User: The target is a bacterial protein containing a transcriptional coactivator p15 (PC4) C-terminal domain.

Target sequence: MITARVEILKEVFYPFKENGYTLCFQYCTYCFSNNTQQNGYRFIWRRPDGTLQAARGQARIPSVSVLLELVAKALQEGWGANINELSFEDAEEIETET

Starting antibody Fv, numbered sequentially along each chain: VH: QVQLQESGPGLVAPSQSLSITCTVSGFSLTDYGVNWVRQPPGKGLEWLGMITDDGYTVYNSALKSRLSISKDNSKSQVFLKMNSLHTDDTARYYCARFPGGNGGYWGQGTTLTVSS VL: DIVLTQSPASLSASVGETVTITCRASGNVYNVVAWYQQKQGKSPQLLVYYADDLADGVPSRFSGSGSGTQYSLKINSLQPDDFGSYYCQHGYSYHRTFGGGTKLEIK

The predicted pose of the binder on its target:
């Protein structure tokens, strides 16, 4: 069984909250229990108290315009294309550290 | 404190190549992309290209055949190379970290004169 | 590539007046627009990012607005130090572009 721990490297957020929740787009390192790592991007909601909402891969994105604005912010800041990623790791449990 | 500083040759003859170094401090090149921008005397700003935090490069379409951007993360340096210089490449050359939640920063620029 | 058309190219105004500079994009840039001020002989200085976020240390008489393809920089109650050149810049894609600039001069 392979598990994963997530370290957040970079984050941008959508400026308008939904019931106090903030949609974030993050660049992360996924640290797998087999001592391998992959970098990748995710959308995730941040609760009003600042903690991340565990969505098990299902973070609702309200619209294509919101998605594109978040991606555009990342590109403006010079985020990379993750050009060296060649494989996919599957994990049963993912934890996020902030 | 975030700083960027350009250094270059100042004066270069036509048809030769330009090499400019941007040295950064106060941030890691693995965390932020860096852009190159030039400004001919009395004219506006022209974006030349960029290198992302992971080394992906993008160039101004009109100049792409003459430009190369690279970096050395361990030395905190970004390099701009431009081949086949013309007199109209005379400009002030800047490196910049474009703005986001952590601010935006420009070097002071270095002047290149292309003249025989 | 997205083209930014900045207007006016040149503007004369008096101290105390309010001016607006516009930036029109040839396609949607999703609010990822920055505005810079440049004094003669100096590097550009950030005023506004993400269309309407004011950079640290910038006086509140500067403001940005807009969405889609239309963006504006407004300067209330012009001060002598505000005269210079202004540029918009989009960062929607990896290919960046600048507007052609606006030279703001004292009347």
């Amino acid at each position: 069984m392979i598990t994963a721990r997530v370290e957040i490297l970079k984050e941008v957020f959508y400026p308008f909250k939904e019931n106090g929740y903030t949609l974030c787009f993050q660049y992360c390192t996924y640290c797998f229990s087999n001592n391998t790592q992959q970098n990748g991007y995710r959308f995730i909601w941040r609760r009003p108290d600042g903690t991340l909402q565990a969505a098990r891969g299902q973070a609702r994105i309200p619209s294509v315009s919101v998605l594109l604005e978040l991606v555009a912010k990342a590109l403006q800041e010079g985020w990379g294309a993750n050009i060296n990623e060649l494989s996919f790791e599957d994990a049963e449990e993912i934890e996020t550290e902030t | 404190q975030v700083q960027l500083q350009e250094s270059g040759p100042g004066l270069v003859a036509p048809s030769q190549s330009l090499s400019i170094t941007c040295t950064v401090s106060g941030f890691s090149l693995t965390d932020y992309g860096v852009n190159w921008v030039r400004q001919p005397p009395g004219k506006g700003l022209e974006w030349l290209g960029m290198i992302t935090d992971d080394g992906y490069t993008v160039y101004n379409s009109a100049l792409k055949s003459r430009l190369s951007i690279s970096k050395d993360n361990s030395k905190s340096q970004v390099f701009l190379k431009m081949n086949s210089l013309h007199t109209d490449d005379t400009a002030r050359y800047y490196c910049a970290r474009f703005p986001g939640g952590n601010g935006g920063y420009w070097g002071q620029g270095t002047t290149l004169t292309v003249s025989s | 590539d997205i083209v930014l058309t900045q207007s006016p190219a040149s503007l004369s105004a008096s101290v105390g007046e309010t001016v607006t500079i516009t930036c029109r994009a040839s396609g949607n840039v999703y609010n990822v627009v920055a505005w810079y001020q440049q004094k003669q002989g100096k590097s550009p200085q950030l005023l506004v990012y993400y269309a309407d976020d004011l950079a640290d240390g910038v006086p509140s008489r500067f403001s940005g607005s807009g969405s889609g393809t239309q963006y504006s920089l407004k300067i209330n109650s012009l001060q002598p130090d505000d005269f210079g050149s202004y540029y918009c810049q989009h960062g929607y894609s990896y290919h960046r572009t600048f507007g052609g600039g606006t030279k703001l001069e004292i009347k």

Expert: All structures and binding changes discussed here come from computational prediction, not from laboratory measurement.

User: What does heavy-chain F98H + light-chain Y30M do in the first round?

Expert: The pair is predicted to impair binding severely. In the starting template, heavy-chain Phe98 grazes the target's Gln76, while light-chain Tyr30 rests against its Ser65, Leu68 and Glu69. Losing that ring may cost packing, but the variant has no reliable pose, so the cause is uncertain.

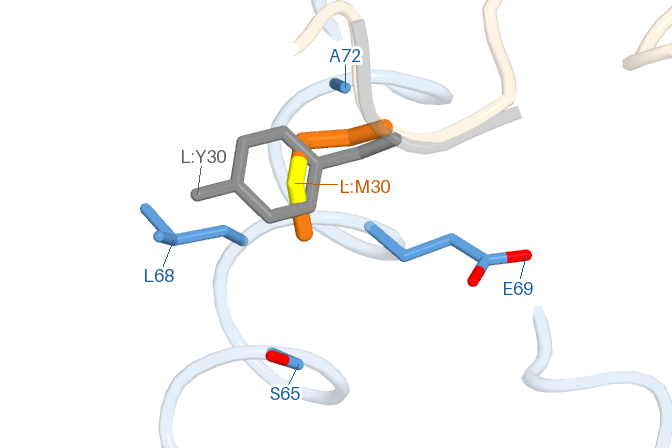
Light-chain Y30M overlaid on the template's pose near Ser65, Leu68, Glu69 and Ala72, with the old side chain gray, the new one orange and target residues blue. In every panel, a dashed line is a polar contact in that particular model; the text counts only contacts that most of the models share.

User: And light-chain Y30F + V32A?

Expert: This ranks lower, again without a dependable pose. Phenylalanine keeps the ring but drops the hydroxyl. Alanine shortens a valine that sits against Ala72, Lys73 and Gln76 on the target's helix, possibly leaving a gap.

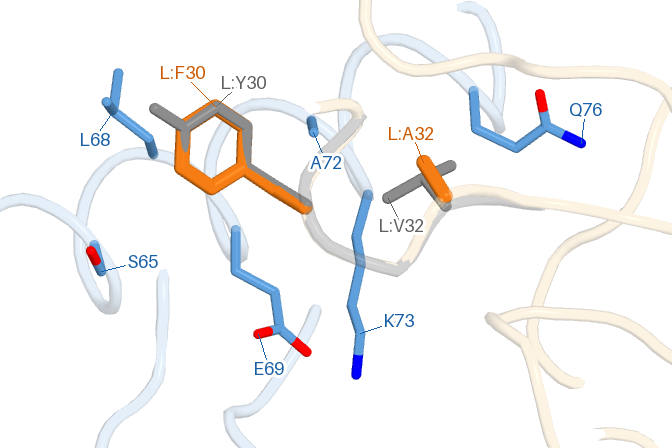
Light-chain Y30F + V32A overlaid on the template's pose near Leu68, Glu69, Ala72, Lys73 and Gln76.

User: How about heavy-chain D53F + light-chain Y30N?

Expert: It is far inferior by the score. Heavy-chain Asp53, in CDR-H2, forms a salt bridge with the target's Lys10 and hydrogen bonds to the backbone of its Gly78 and Gly80. Phenylalanine is bulky and uncharged, while asparagine offers the target's Leu68 little nonpolar surface. With no trustworthy pose, either could be responsible.

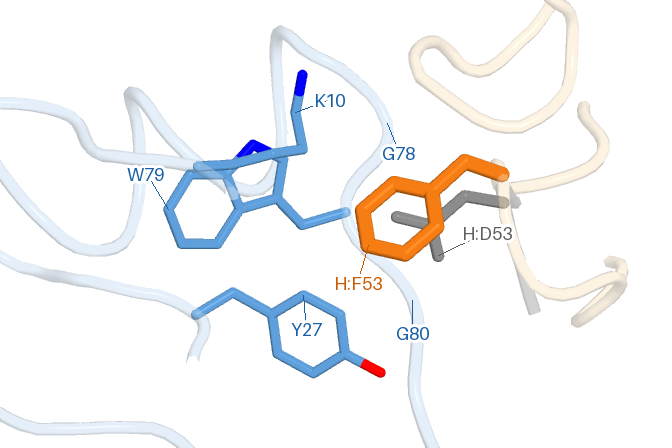
Heavy-chain D53F with target Lys10, Tyr27, Gly78, Trp79 and Gly80.

User: What follows from heavy-chain D31N + light-chain G91D?

Expert: Affinity is expected to fall sharply. Both original residues hydrogen bond through their backbones, heavy-chain Asp31 to the target's Lys10 and light-chain Gly91 to its Gln76. A charged side chain in place of glycine could crowd that close approach, though no convincing pose emerges to check this.

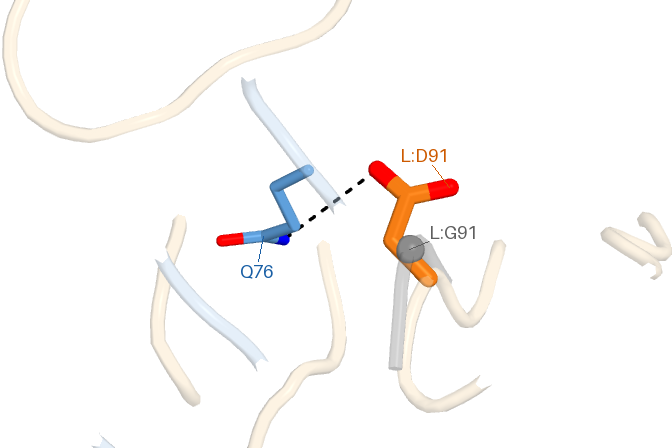
Light-chain G91D with target Gln76.

User: And heavy-chain D31M + F98P?

Expert: These substitutions are predicted to improve binding, and the variant becomes the template. Met31 keeps the backbone bond to the target's Lys10 and adds packing against Leu9 and Lys10, a strand surface that plausibly suits a flexible, nonpolar chain. Pro98 lies against the target's Glu77, whereas phenylalanine only brushed Gln76. Heavy-chain Pro99 and Gly101 lose backbone bonds to this helix, while light-chain Tyr50 gains contacts there. Neither substitution can be credited alone.

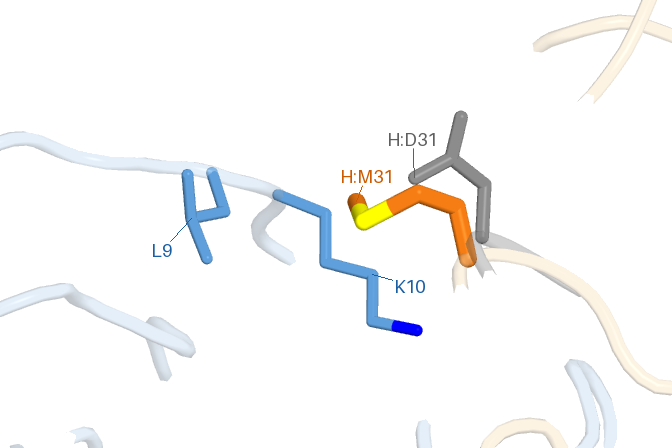
Heavy-chain D31M with target Leu9 and Lys10.

User: What about heavy-chain T52D by itself?

Expert: It ranks much lower. Thr52 nestles against the target's Gly78, Trp79 and Gly80 loop. The variant's pose is unresolved, but burying a negative charge beside backbone carbonyls is probably costly.

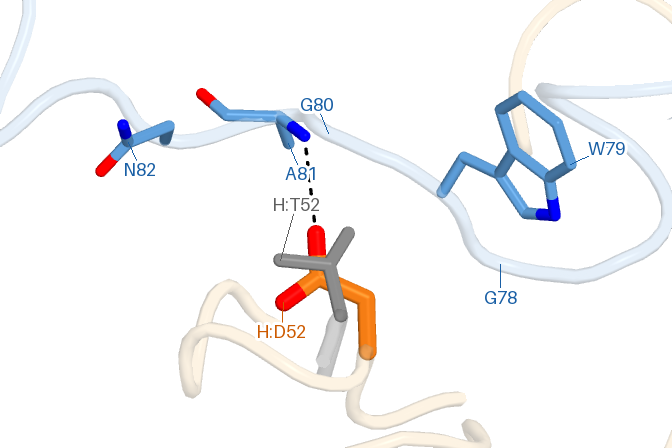
Heavy-chain T52D with the target loop from Gly78 to Asn82.

User: How does heavy-chain Y56H + light-chain V32F fare?

Expert: A large loss of affinity is expected, and no firm pose is found. Heavy-chain Tyr56 has no consistent target contact in this template. Light-chain Val32 already touches the target's Ala72, Lys73 and Gln76, so a phenyl ring may not fit, although the pairing leaves that unproven.

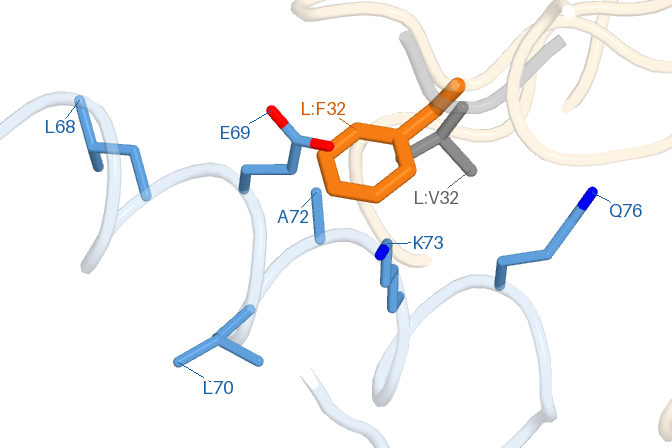
Light-chain V32F overlaid on the template's pose near Ala72, Lys73 and Gln76.

User: And heavy-chain D53L + light-chain Y30L?

Expert: This variant is superior by the score and takes over as the template. Heavy-chain Leu53 gives up the salt bridge to the target's Lys10 but keeps the backbone bond to Gly78 and packs against Tyr27, Trp79 and Gly80. Its neighbor Asp54 gains contacts with the target's Asn82. Light-chain Leu30 meets the target's Leu68 and Ala72, where tyrosine met Leu68 and Glu69. Both leucines find nonpolar partners, which may explain their joint benefit.

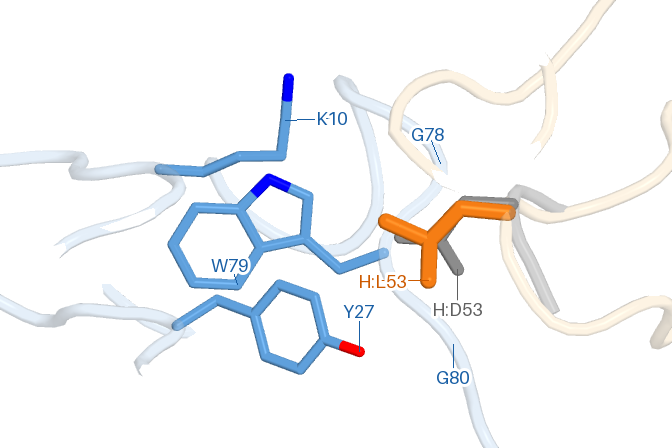
Heavy-chain D53L with target Lys10, Tyr27, Gly78, Trp79 and Gly80.

User: What does heavy-chain T52Q do?

Expert: It is predicted to impair binding. Glutamine keeps threonine's contacts with the target's Gly78 and Trp79 and adds a hydrogen bond to the Ala81 backbone. However, light-chain Tyr94 loses its bonds to the target's Trp79 and Gly80, and heavy-chain Asp54 loses one to Asn82. Together with T52D, this suggests that a compact, neutral residue fits best.

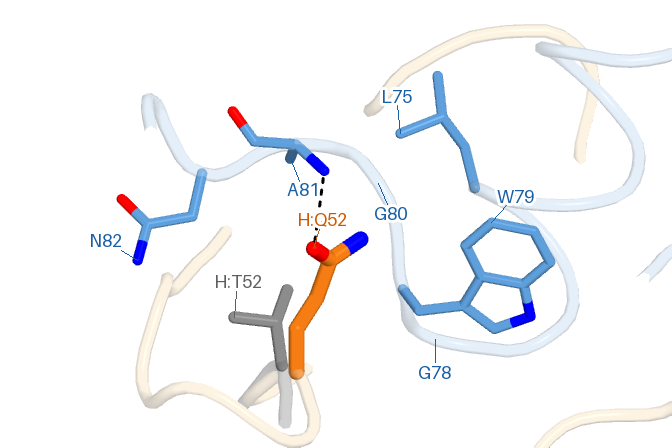
Heavy-chain T52Q with target Gly78, Trp79, Gly80, Ala81 and Asn82.

User: How about heavy-chain D54Y + light-chain Y92F?

Expert: The pair ranks far lower and yields no credible pose. Heavy-chain Asp54 hydrogen bonds to the backbone of the target's Ala81 and Asn82, which a bulky tyrosine is unlikely to reproduce. Light-chain Tyr92 only skims the target's Ala72 and Leu75, making D54Y the likelier cause, though it is not isolated.

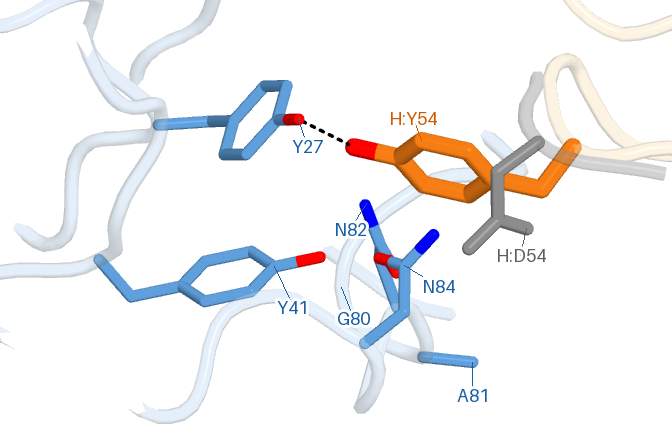
Heavy-chain D54Y with target Gly80, Ala81 and Asn82.

User: And heavy-chain N102Y + light-chain Y50H?

Expert: Together they are expected to reduce affinity greatly. Heavy-chain Asn102 has only a glancing contact with the target's Lys10, and tyrosine there finds no lasting partner. Light-chain Tyr50 hydrogen bonds to the target's Glu77 and Lys73 backbone; the shorter histidine still touches Lys73 but bonds to Gln76 instead. Light-chain Gln89 and Gly91 lose bonds to Gln76, so the network around the helix appears disturbed.

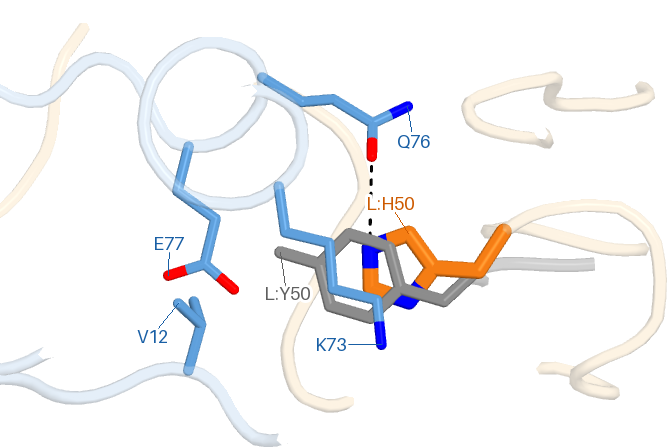
Light-chain Y50H with target Lys73, Gln76 and Glu77.

User: What happens with heavy-chain G55L?

Expert: The ranking is essentially unchanged, and the template stays. Gly55 hardly reaches the target's Asn82, and leucine makes no stable contact. Heavy-chain Asp54 loses some contact with Asn82, apparently at little cost.

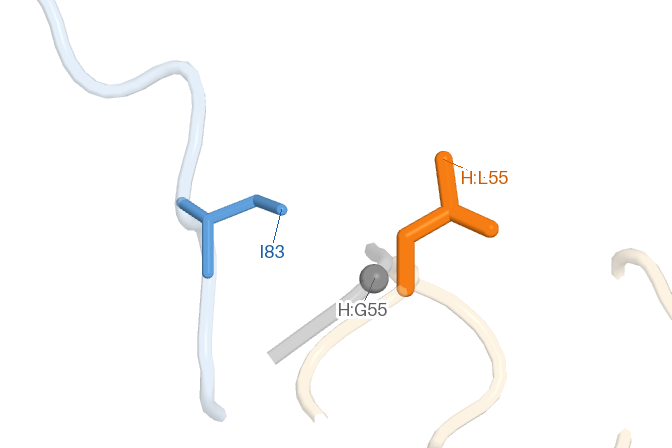
Heavy-chain G55L with target Ile83.

User: And heavy-chain Y56I?

Expert: It is inferior by the score. In this template Tyr56 lies against the target's Ala81, whereas isoleucine only brushes Gly80 and Ala81. Heavy-chain Asp54 also loses its hold on the target's Asn82, so the ring may help seat CDR-H2 on this loop.

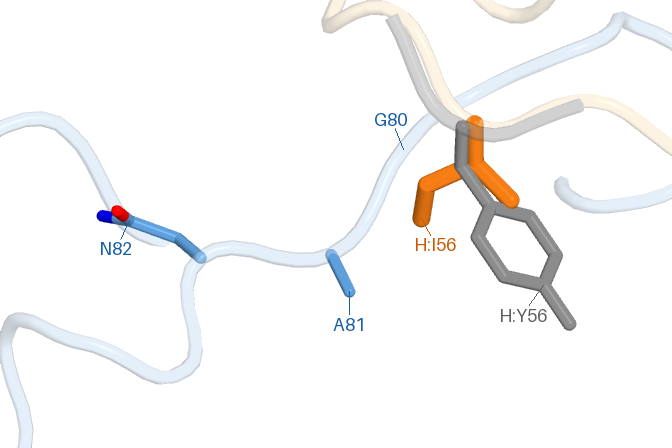
Heavy-chain Y56I with target Gly80, Ala81 and Asn82.

User: What does light-chain R96H bring?

Expert: It is expected to enhance affinity and is carried into the template. Arginine hydrogen bonds to the backbone of the target's Leu75 and Gln76; histidine keeps only the Gln76 bond and still packs there. Heavy-chain Pro99 regains its backbone bond to Gln76, while light-chain Gln89 and Tyr50 lose contacts with it. A compact ring may fit this crowded spot better, but the contacts alone do not explain the gain.

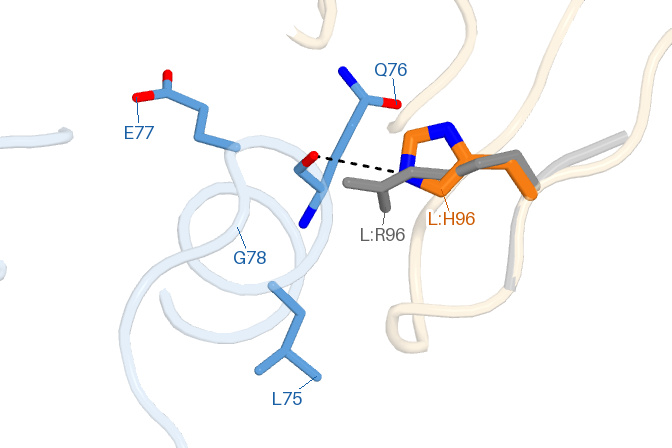
Light-chain R96H with target Leu75, Gln76, Glu77 and Gly78.

User: How does light-chain L30F + Y92D compare?

Expert: It ranks lower. Phe30 retains leucine's contacts with the target's Leu68 and Ala72 and adds Glu69. Asp92 presses a charge against the target's nonpolar Leu75, which tyrosine scarcely touched. Heavy-chain Leu53 and Asp54 also lose contacts with the target loop, so the added packing may come with a poorer overall fit.

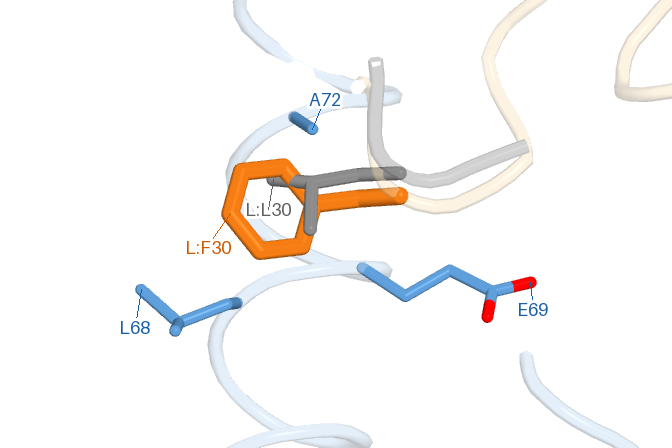
Light-chain L30F with target Leu68, Glu69 and Ala72.

User: And heavy-chain L53D + light-chain Y94R?

Expert: Binding is predicted to be strongly impaired. Heavy-chain Asp53 restores the salt bridge to the target's Lys10 but loses the packing on Tyr27. Light-chain Arg94 keeps tyrosine's contacts with the target's Leu75, Trp79 and Gly80 but drops its hydrogen bond to Ala81. Heavy-chain Asp54 loses some contact with the target's Asn82 too. Placing charges against these largely nonpolar surfaces may be the problem, though their shares cannot be separated.

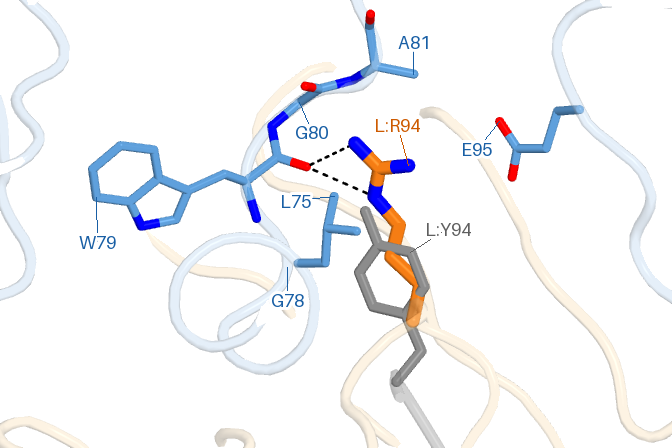
Light-chain Y94R with target Leu75, Trp79, Gly80 and Ala81.

User: Which design is best overall?

Expert: The one with heavy-chain D31M + D53L + F98P and light-chain Y30L + R96H. It ranks far higher than the start, and its predicted interface is moderately confident.

Its sequence: VH: QVQLQESGPGLVAPSQSLSITCTVSGFSLTMYGVNWVRQPPGKGLEWLGMITLDGYTVYNSALKSRLSISKDNSKSQVFLKMNSLHTDDTARYYCARPPGGNGGYWGQGTTLTVSS VL: DIVLTQSPASLSASVGETVTITCRASGNVLNVVAWYQQKQGKSPQLLVYYADDLADGVPSRFSGSGSGTQYSLKINSLQPDDFGSYYCQHGYSYHHTFGGGTKLEIK

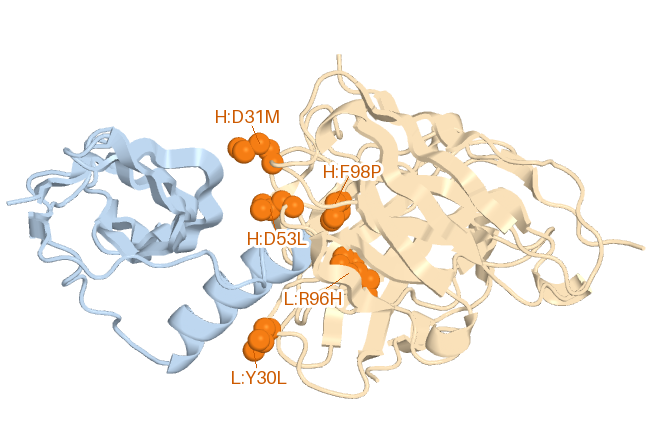
The whole final complex, with the target pale blue, the binder pale orange and side chains that differ from the start as orange spheres.

User: What does this target want from a binder?

Expert: The predictions favor nonpolar packing around a network of hydrogen bonds, many to the target's backbone. Along the target helix from Leu68 to Glu77, they favor light-chain Leu30 and Val32 for packing, Asn31 and Tyr50 for bonds to the glutamates, and compact Gly91 and His96 at Gln76, joined by heavy-chain Pro98 and Pro99.

On the target loop from Gly78 to Asn82, they favor a small, neutral heavy-chain Thr52, nonpolar Leu53, hydrogen-bonding Asp54 and aromatic Tyr56, together with light-chain Tyr94. Heavy-chain Met31 covers the target's Leu9, and the salt bridge to Lys10 appears dispensable.

They disfavor charge or extra length at heavy-chain position 52 and isoleucine in place of the ring at 56. On weaker evidence from paired substitutions, they also disfavor resizing light-chain Val32, replacing heavy-chain Asp54 or light-chain Tyr50, and adding charge at light-chain positions 91, 92 or 94.